Our target is a RelE/ParE family toxin from a type II toxin-antitoxin system in Desulfuromonadia.

Here is its sequence: MISSIQSRKSCGMAKRPLKRSLEYQTQVRRYARNLADRYRVEVAEAFLDRIAEAEKLLYENNLVGTDSPYLLAGEQVILKELYVDSGPVKYCIIYEVTDQYVGLVALWHGMGIRRTNSLLRIWENNK

And here is our starting design, a 65-residue minibinder: MTLDEYLEERLPDPEDREEARRILAEVKRRAPGGYSEETAENFAMYYAPFVVERVLAERARREAQ

Co-folded model of the target and the binder:
Amino acid sequence: MISSIQSRKSCGMAKRPLKRSLEYQTQVRRYARNLADRYRVEVAEAFLDRIAEAEKLLYENNLVGTDSPYLLAGEQVILKELYVDSGPVKYCIIYEVTDQYVGLVALWHGMGIRRTNSLLRIWENNK
Amino acid sequence: MTLDEYLEERLPDPEDREEARRILAEVKRRAPGGYSEETAENFAMYYAPFVVERVLAERARREAQ
């Protein structure tokens, strides 16, 4: 008798679920609100459509992002960056890939300062 | 908070709530593949404040005429 539990997990080759950090979710809401206040609600909804498309892409192919160095809670880690266009402005989804999930860590506007209480982008000046 | 609870707090008129529900149901149907029902609901919650604002703005325009 072949164990159906192990066979289902192995044969499934299931794509990793997306997990969204509180910081990422807060940033999505904040950017959407800023767009709605600055322009109109349809602009905020279009931005959310772009985020949904990017999350779908990461669910289907999490290797599309570019590796970049960060400090996460004081530890240097490599995280992935995926840029999302919303009109003339670019946003960057910061994410990690683990054996269990794809974790959406933060969302930042353009090339501005990327810092939260626990996450800081390390900019490489030279190799 | 659920979408229904959110709408009940912000839209007093039942017809406005139903219009918002219809819009948000479409958002949920378009949710990215691989989302569970709970995840699709949470994603639709990103849109809810803006859908409410749109519905109220349309009502205000009609009432101002």

The site is mostly helical. It offers nonpolar surface at the target's V28, A32, A36, V41, A44, L48 and A52, positive charge at R29 and R33, and negative charge at E45, D49 and E55. A target strand adds L18, K19 and R20.

All the structures and binding effects we'll discuss are computed, and would need confirming by experiment. Each mutant is built on the best design so far and compared with it.

## Mutant 1: Y46R and F50L

We begin with Y46R and F50L, both in the binder's third helix. Predicted binding is diminished. Originally, Y46 rests against the target's Q25, V28, R29 and L48, while F50 covers a patch around the target's A44. The mutant docks differently, with R46 pairing with the target's E96 and L50 touching its E75. We can't separate the two effects here.

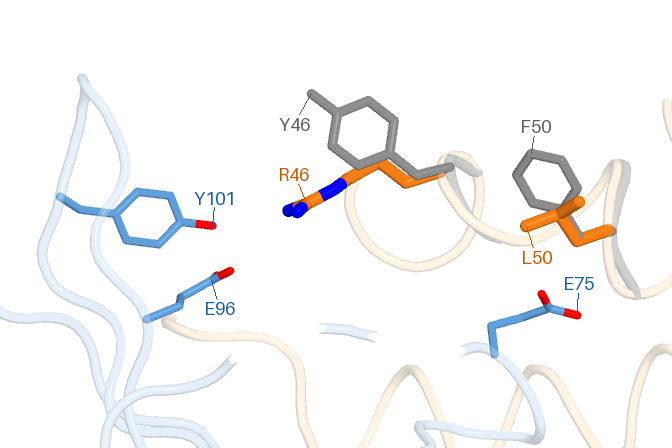
Y46R and F50L near target E75, E96 and Y101, with the old binder overlaid on the new pose, old side chains gray, new ones orange and target residues blue. In every panel, a dashed line is a polar contact in that particular model; the discussion ignores those that don't recur across predictions.

## Mutant 2: F50L

The F50L form of the binder is predicted to grip less tightly. Phenylalanine spans the target's A32, R33, A36, V41, A44, E45 and L48, whereas leucine reaches only A44. The binder's Y35 gains a hydrogen bond to the target's A52 backbone, but that apparently can't replace the ring's broad coverage.

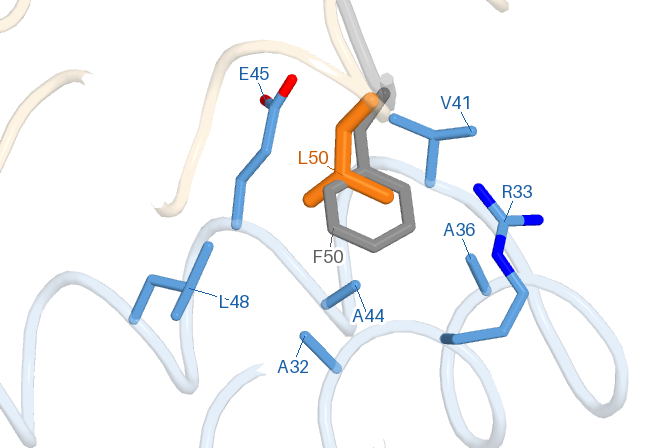
F50L among target A32, A36, V41, A44 and L48.

## Mutant 3: P32D and R54D

P32D with R54D: a far worse binder, by prediction. The loop residue P32 had leaned on the target's A52 and K56, and R54, in the third helix, had formed a salt bridge with the target's E45. Now no reliable binding arrangement emerges. Aspartate at 54 probably turns attraction into repulsion, though losing the rigid proline may matter too.

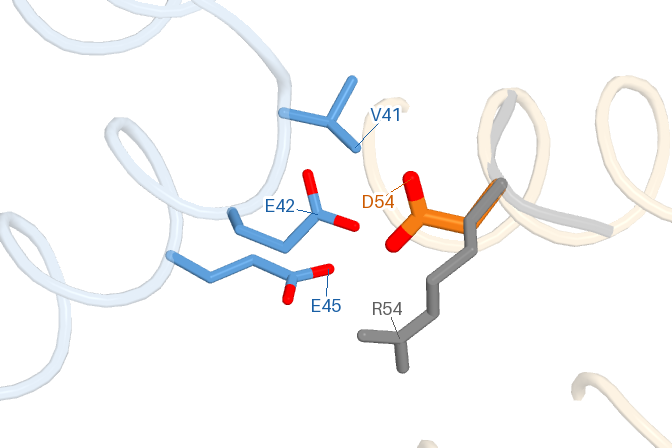
R54D overlaid on the earlier pose, near target V41, E42 and E45.

## Mutant 4: Y46D and E53V

The sequence containing Y46D and E53V is expected to bind more tightly. D46 gives up much of tyrosine's packing but still touches the target's L48, and it forms salt bridges with the target's R20 and R29. Farther along the helix, V53 keeps glutamate's contact with the target's V41 and loses its salt bridge to R33.

Elsewhere, the binder's Y35 and T39 settle against the target strand. Placing a negative charge by those arginines plausibly explains the gain, but either mutation could contribute. We carry both forward.

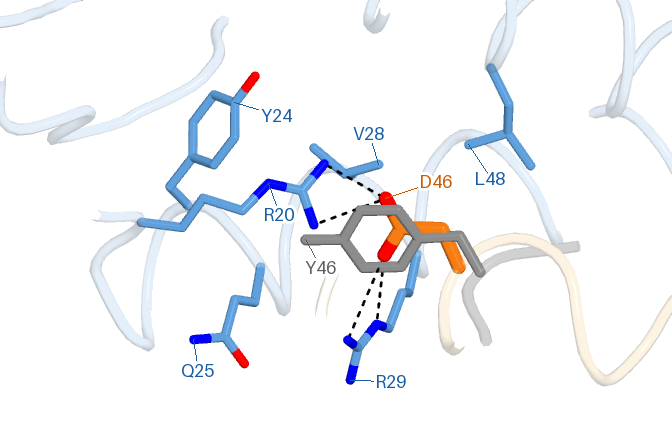
Y46D beside target R20, Q25, V28, R29 and L48.

## Mutant 5: R30Y and Y47F

Here we examine R30Y with Y47F. Computed binding is greatly diminished. Both original residues engage the target's D49: R30, from the second helix, by a salt bridge, and Y47, from the third, by hydrogen bonding. The mutant can't be placed with confidence, possibly because it lacks both the charge and the hydroxyl that held that aspartate.

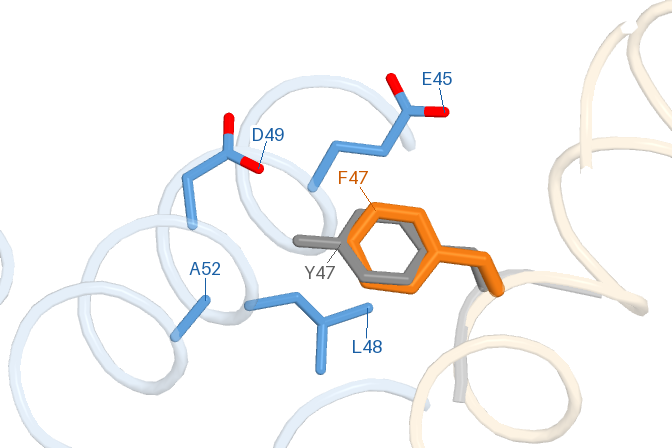
Y47F overlaid on the earlier pose, near target E45, L48, D49 and A52.

## Mutant 6: D46F

The D46F form is predicted to grip far less tightly, and its position on the target becomes uncertain. Phenylalanine can't replace aspartate's salt bridges to the target's R20 and R29. That is a likely cost, though it doesn't fully explain the size of the drop, since the starting design docks with tyrosine here.

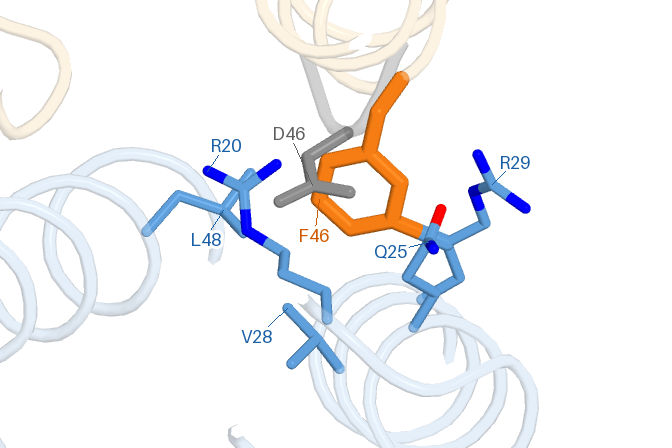
D46F with target R20, Q25, V28, R29 and L48.

## Mutant 7: F43I and F50I

F43I with F50I: a much poorer predicted binder, with no dependable docking. In the third helix, F43 had covered the target's A52, and F50 the patch around its A44. Isoleucine is still hydrophobic, but it is shorter and branches near the backbone, so it may fit poorly at either position.

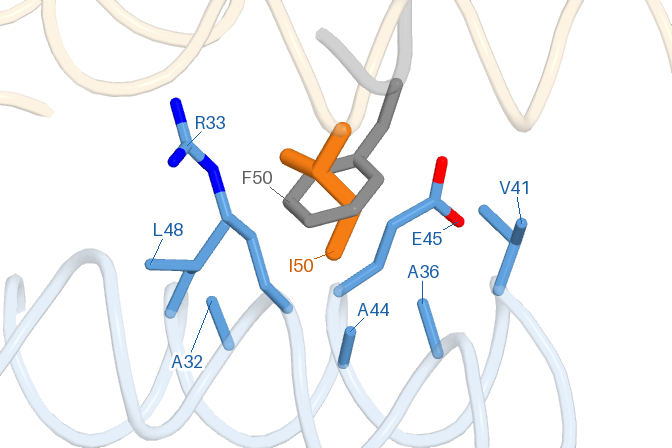
F50I among target A32, A36, V41, A44 and L48.

## Mutant 8: D46K

The sequence containing D46K is modelled as binding far more loosely. Where aspartate had paired with the target's R20 and R29, lysine brings another positive charge. Repulsion is a reasonable inference, although we have no trustworthy structure in which to see it.

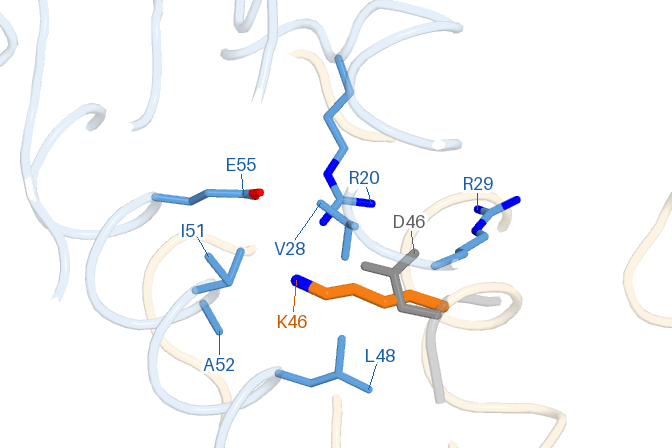
D46K overlaid on the earlier pose, near target R20, R29, L48 and E55.

## Mutant 9: R30M

Now consider R30M. Predicted binding is sharply diminished, and the binder has no clear placement. Methionine is long and flexible like arginine, but being uncharged, it can't keep the salt bridge to the target's D49. Because this mutation comes alone, it suggests that R30 matters in its own right.

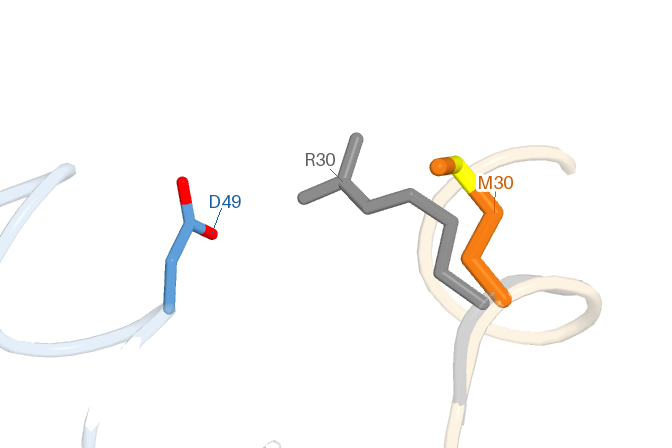
R30M overlaid on the earlier pose, beside target D49.

## Mutant 10: Y47F and V53E

The form with Y47F and V53E is expected to grip much less tightly. Y47 had hydrogen-bonded to the target's D49 side chain and to the backbone of L48 and D49. The binder now sits differently, with F47 against the target's A32, R33 and A36. E53 finds no consistent partner, whereas valine had touched the target's V41. Since E53 simply restores the starting residue, the missing hydroxyl is the likelier cause, though it isn't isolated.

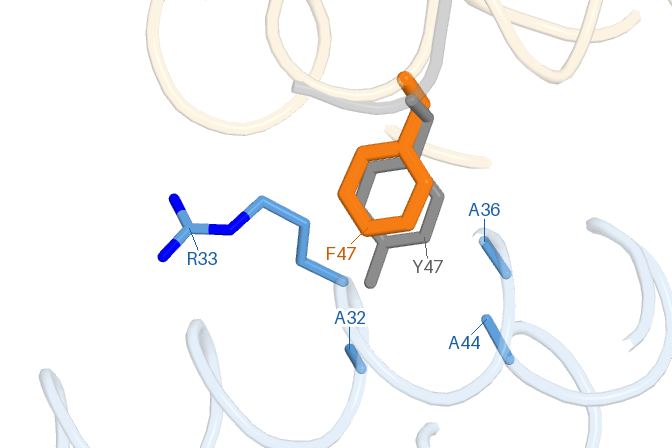
Y47F near target A32, R33, A36 and A44, with the old binder overlaid on the new pose.

## Mutant 11: N42D and D46F

N42D with D46F: a far weaker binder in the prediction, with no settled orientation. N42, in the third helix, had hydrogen-bonded to the target's R20 and Q25 and, through its backbone, to R29. D46F again removes the salt bridges to those arginines. It is very costly alone, so we learn only that a nearby aspartate doesn't rescue it.

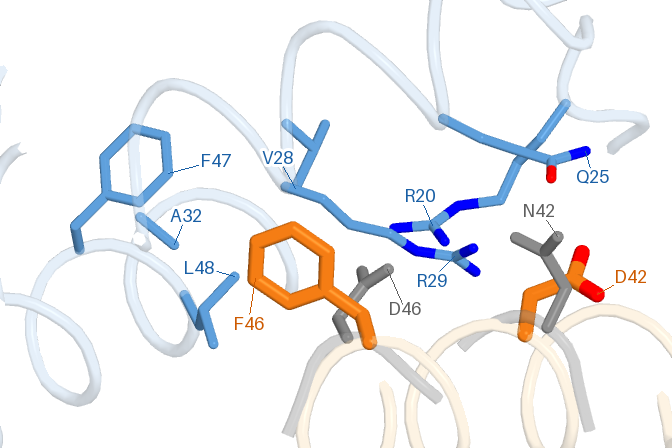
N42D and D46F overlaid on the earlier pose, near target R20, Q25, R29 and L48.

## Mutant 12: Y35R

The sequence containing Y35R is predicted to bind much more loosely. From the binder's loop, tyrosine had lain against the target's L18 and hydrogen-bonded to its E55. Arginine could in principle pair with that glutamate, yet no convincing complex forms. The spot seems to suit a ring with a polar tip.

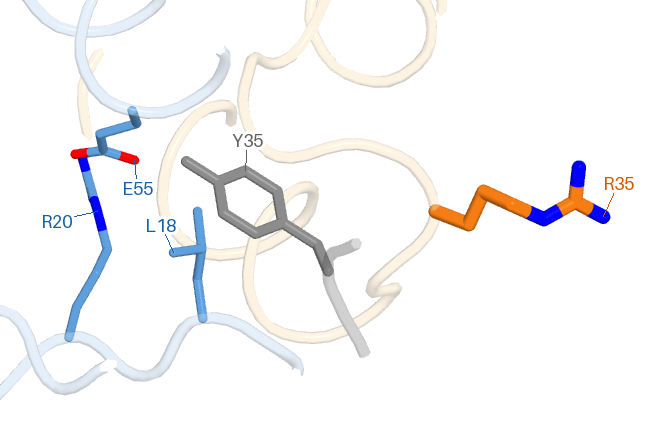
Y35R overlaid on the earlier pose, near target L18, R20 and E55.

## Mutant 13: Y35V and Y47W

Here we examine Y35V with Y47W. Modelled binding is greatly diminished, and the docking is unresolved. Valine lacks Y35's reach toward the target's L18 and its hydroxyl for E55. Tryptophan is bulkier than Y47 and probably can't reproduce its hydrogen bonds around the target's D49. Either loss might be enough.

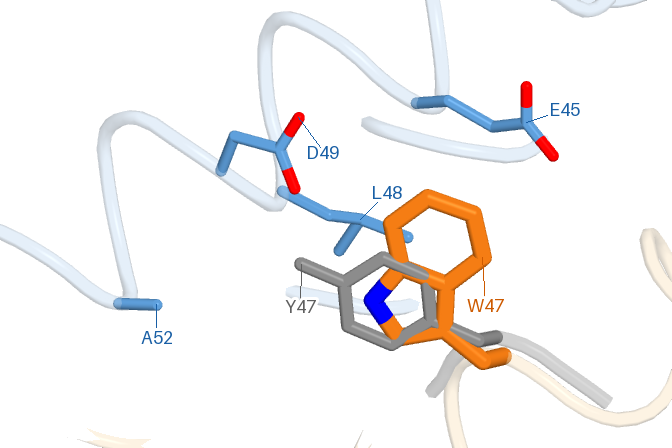
Y47W overlaid on the earlier pose, near target E45, L48, D49 and A52.

## Mutant 14: F50M

The F50M form has a far weaker computed grip. Of the target patch beneath phenylalanine, methionine retains only V41 and A44. The binder also shifts, and among other losses its R30 lets go of the target's D49. So the ring may help position distant parts of the interface.

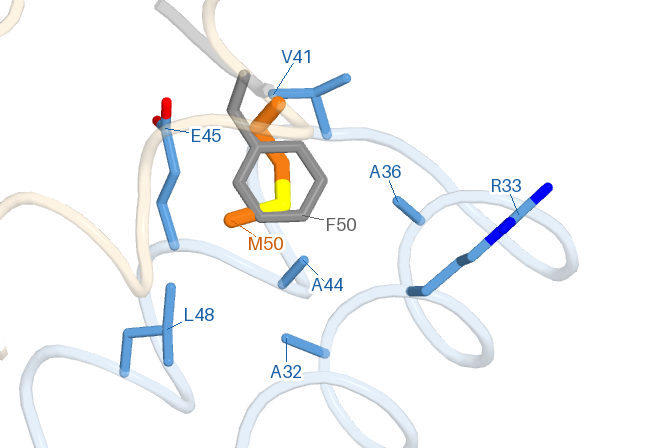
F50M among target A32, A36, V41, A44 and L48.

## Mutant 15: T39Q

T39Q: a far better binder, by prediction. Early in the third helix, threonine had simply rested against the target's R20. Glutamine hydrogen-bonds to that residue's backbone, and its longer reach probably helps fasten the helix to the target strand. Meanwhile, the binder's P32 regains contact with the target's A52, and N42 loses its hydrogen bonds to the target's R20 and Q25. T39Q joins the best design so far.

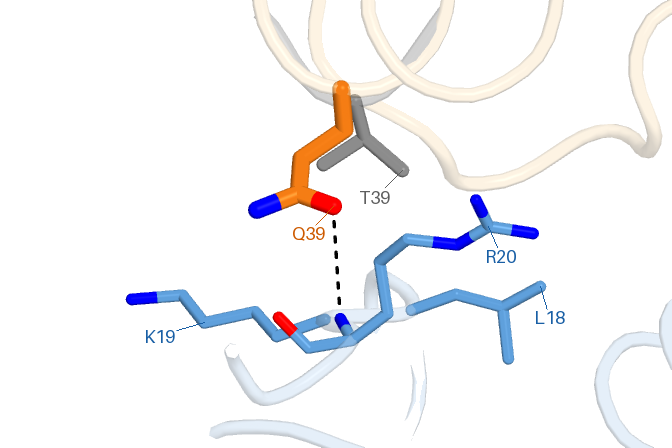
T39Q beside target L18, K19 and R20.

## Mutant 16: D46R

The sequence containing D46R is expected to bind far more loosely. Arginine does find partners on the target: a salt bridge with E55, a hydrogen bond to Q25, and packing against V28 and L48. But it gives up aspartate's salt bridges and puts positive charge close to the target's R20. The binder shifts, breaking backbone hydrogen bonds from its G34 to the target's L18 and from its N42 to the target's R29. The new contacts apparently can't compensate.

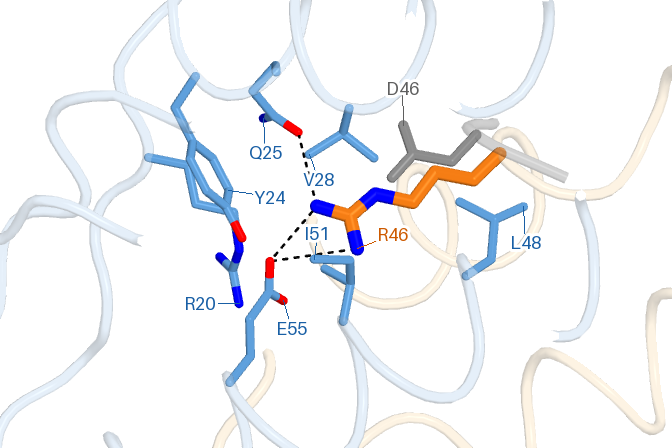
D46R with target R20, Q25, V28, L48 and E55.

## Mutant 17: N42E and V51L

Now consider N42E with V51L, both in the third helix. Predicted binding is severely diminished, with no reliable placement. N42's backbone had bonded to the target's R29, while V51 only grazed the target's E45. Those contacts don't readily explain the result, and either mutation could be responsible.

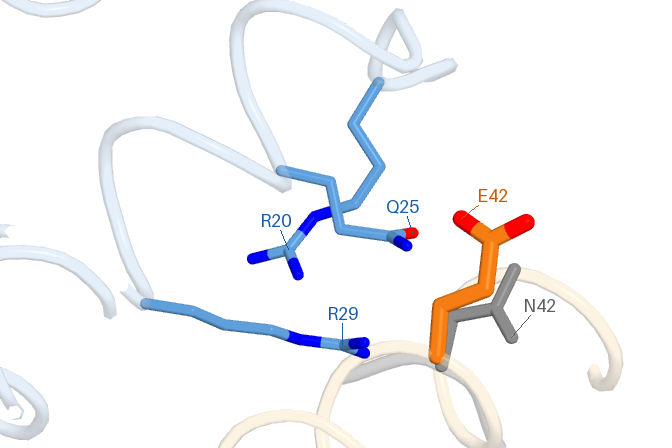
N42E overlaid on the earlier pose, near target R20, Q25 and R29.

## Mutant 18: F50Q

The F50Q form is predicted to grip far less tightly, with no well-defined complex. Glutamine offers a polar amide where phenylalanine had covered the target's A32, A36, V41, A44, E45 and L48. That is probably a poor match for a largely nonpolar surface.

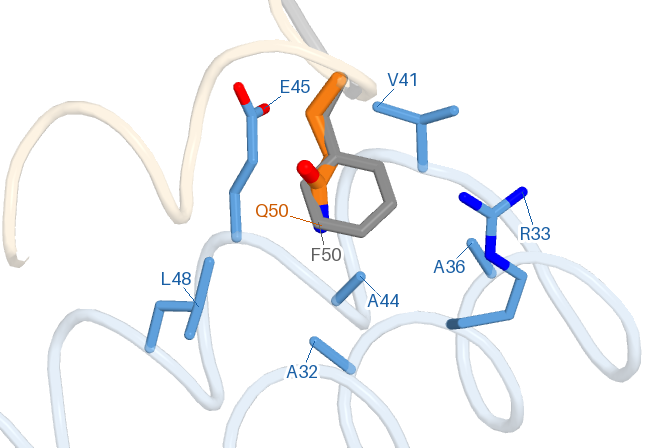
F50Q overlaid on the earlier pose, among target A32, A36, V41, A44 and L48.

## What this target wants

The best design overall carries T39Q, Y46D and E53V. It is predicted to bind far better than the start, with a confidently modelled interface.

Here is its sequence: MTLDEYLEERLPDPEDREEARRILAEVKRRAPGGYSEEQAENFAMDYAPFVVVRVLAERARREAQ

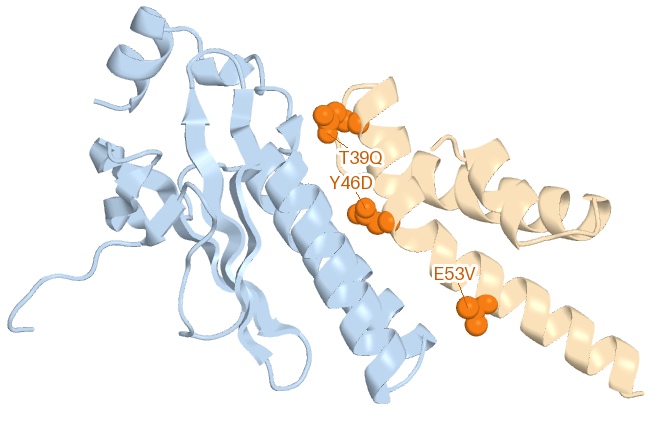
The whole final complex, with the target pale blue, the binder pale orange and side chains that differ from the start as orange spheres.

So what do the predictions favor? Over the target's nonpolar patch, they favor a broad aromatic ring at binder position 50. Leucine, methionine and glutamine each fall short of phenylalanine, so hydrophobicity alone seems insufficient.

Around that patch, they favor complementary charges: aspartate at binder position 46 for the target's R20 and R29, and arginine at 30 for the target's D49. Avoid a positive charge or phenylalanine at 46, and avoid neutralizing 30.

Along the target strand, they favor glutamine at binder position 39, reaching the target's R20 backbone, and tyrosine over arginine at 35, spanning the target's L18 and E55.

The modelled interface also uses the binder's Y47 to hydrogen-bond with the target's D49, its R54 to pair with the target's E45, and its P32, F43 and V53 for packing. Those positions change only alongside others, so their individual worth is less certain, but the predictions favor designs that keep them.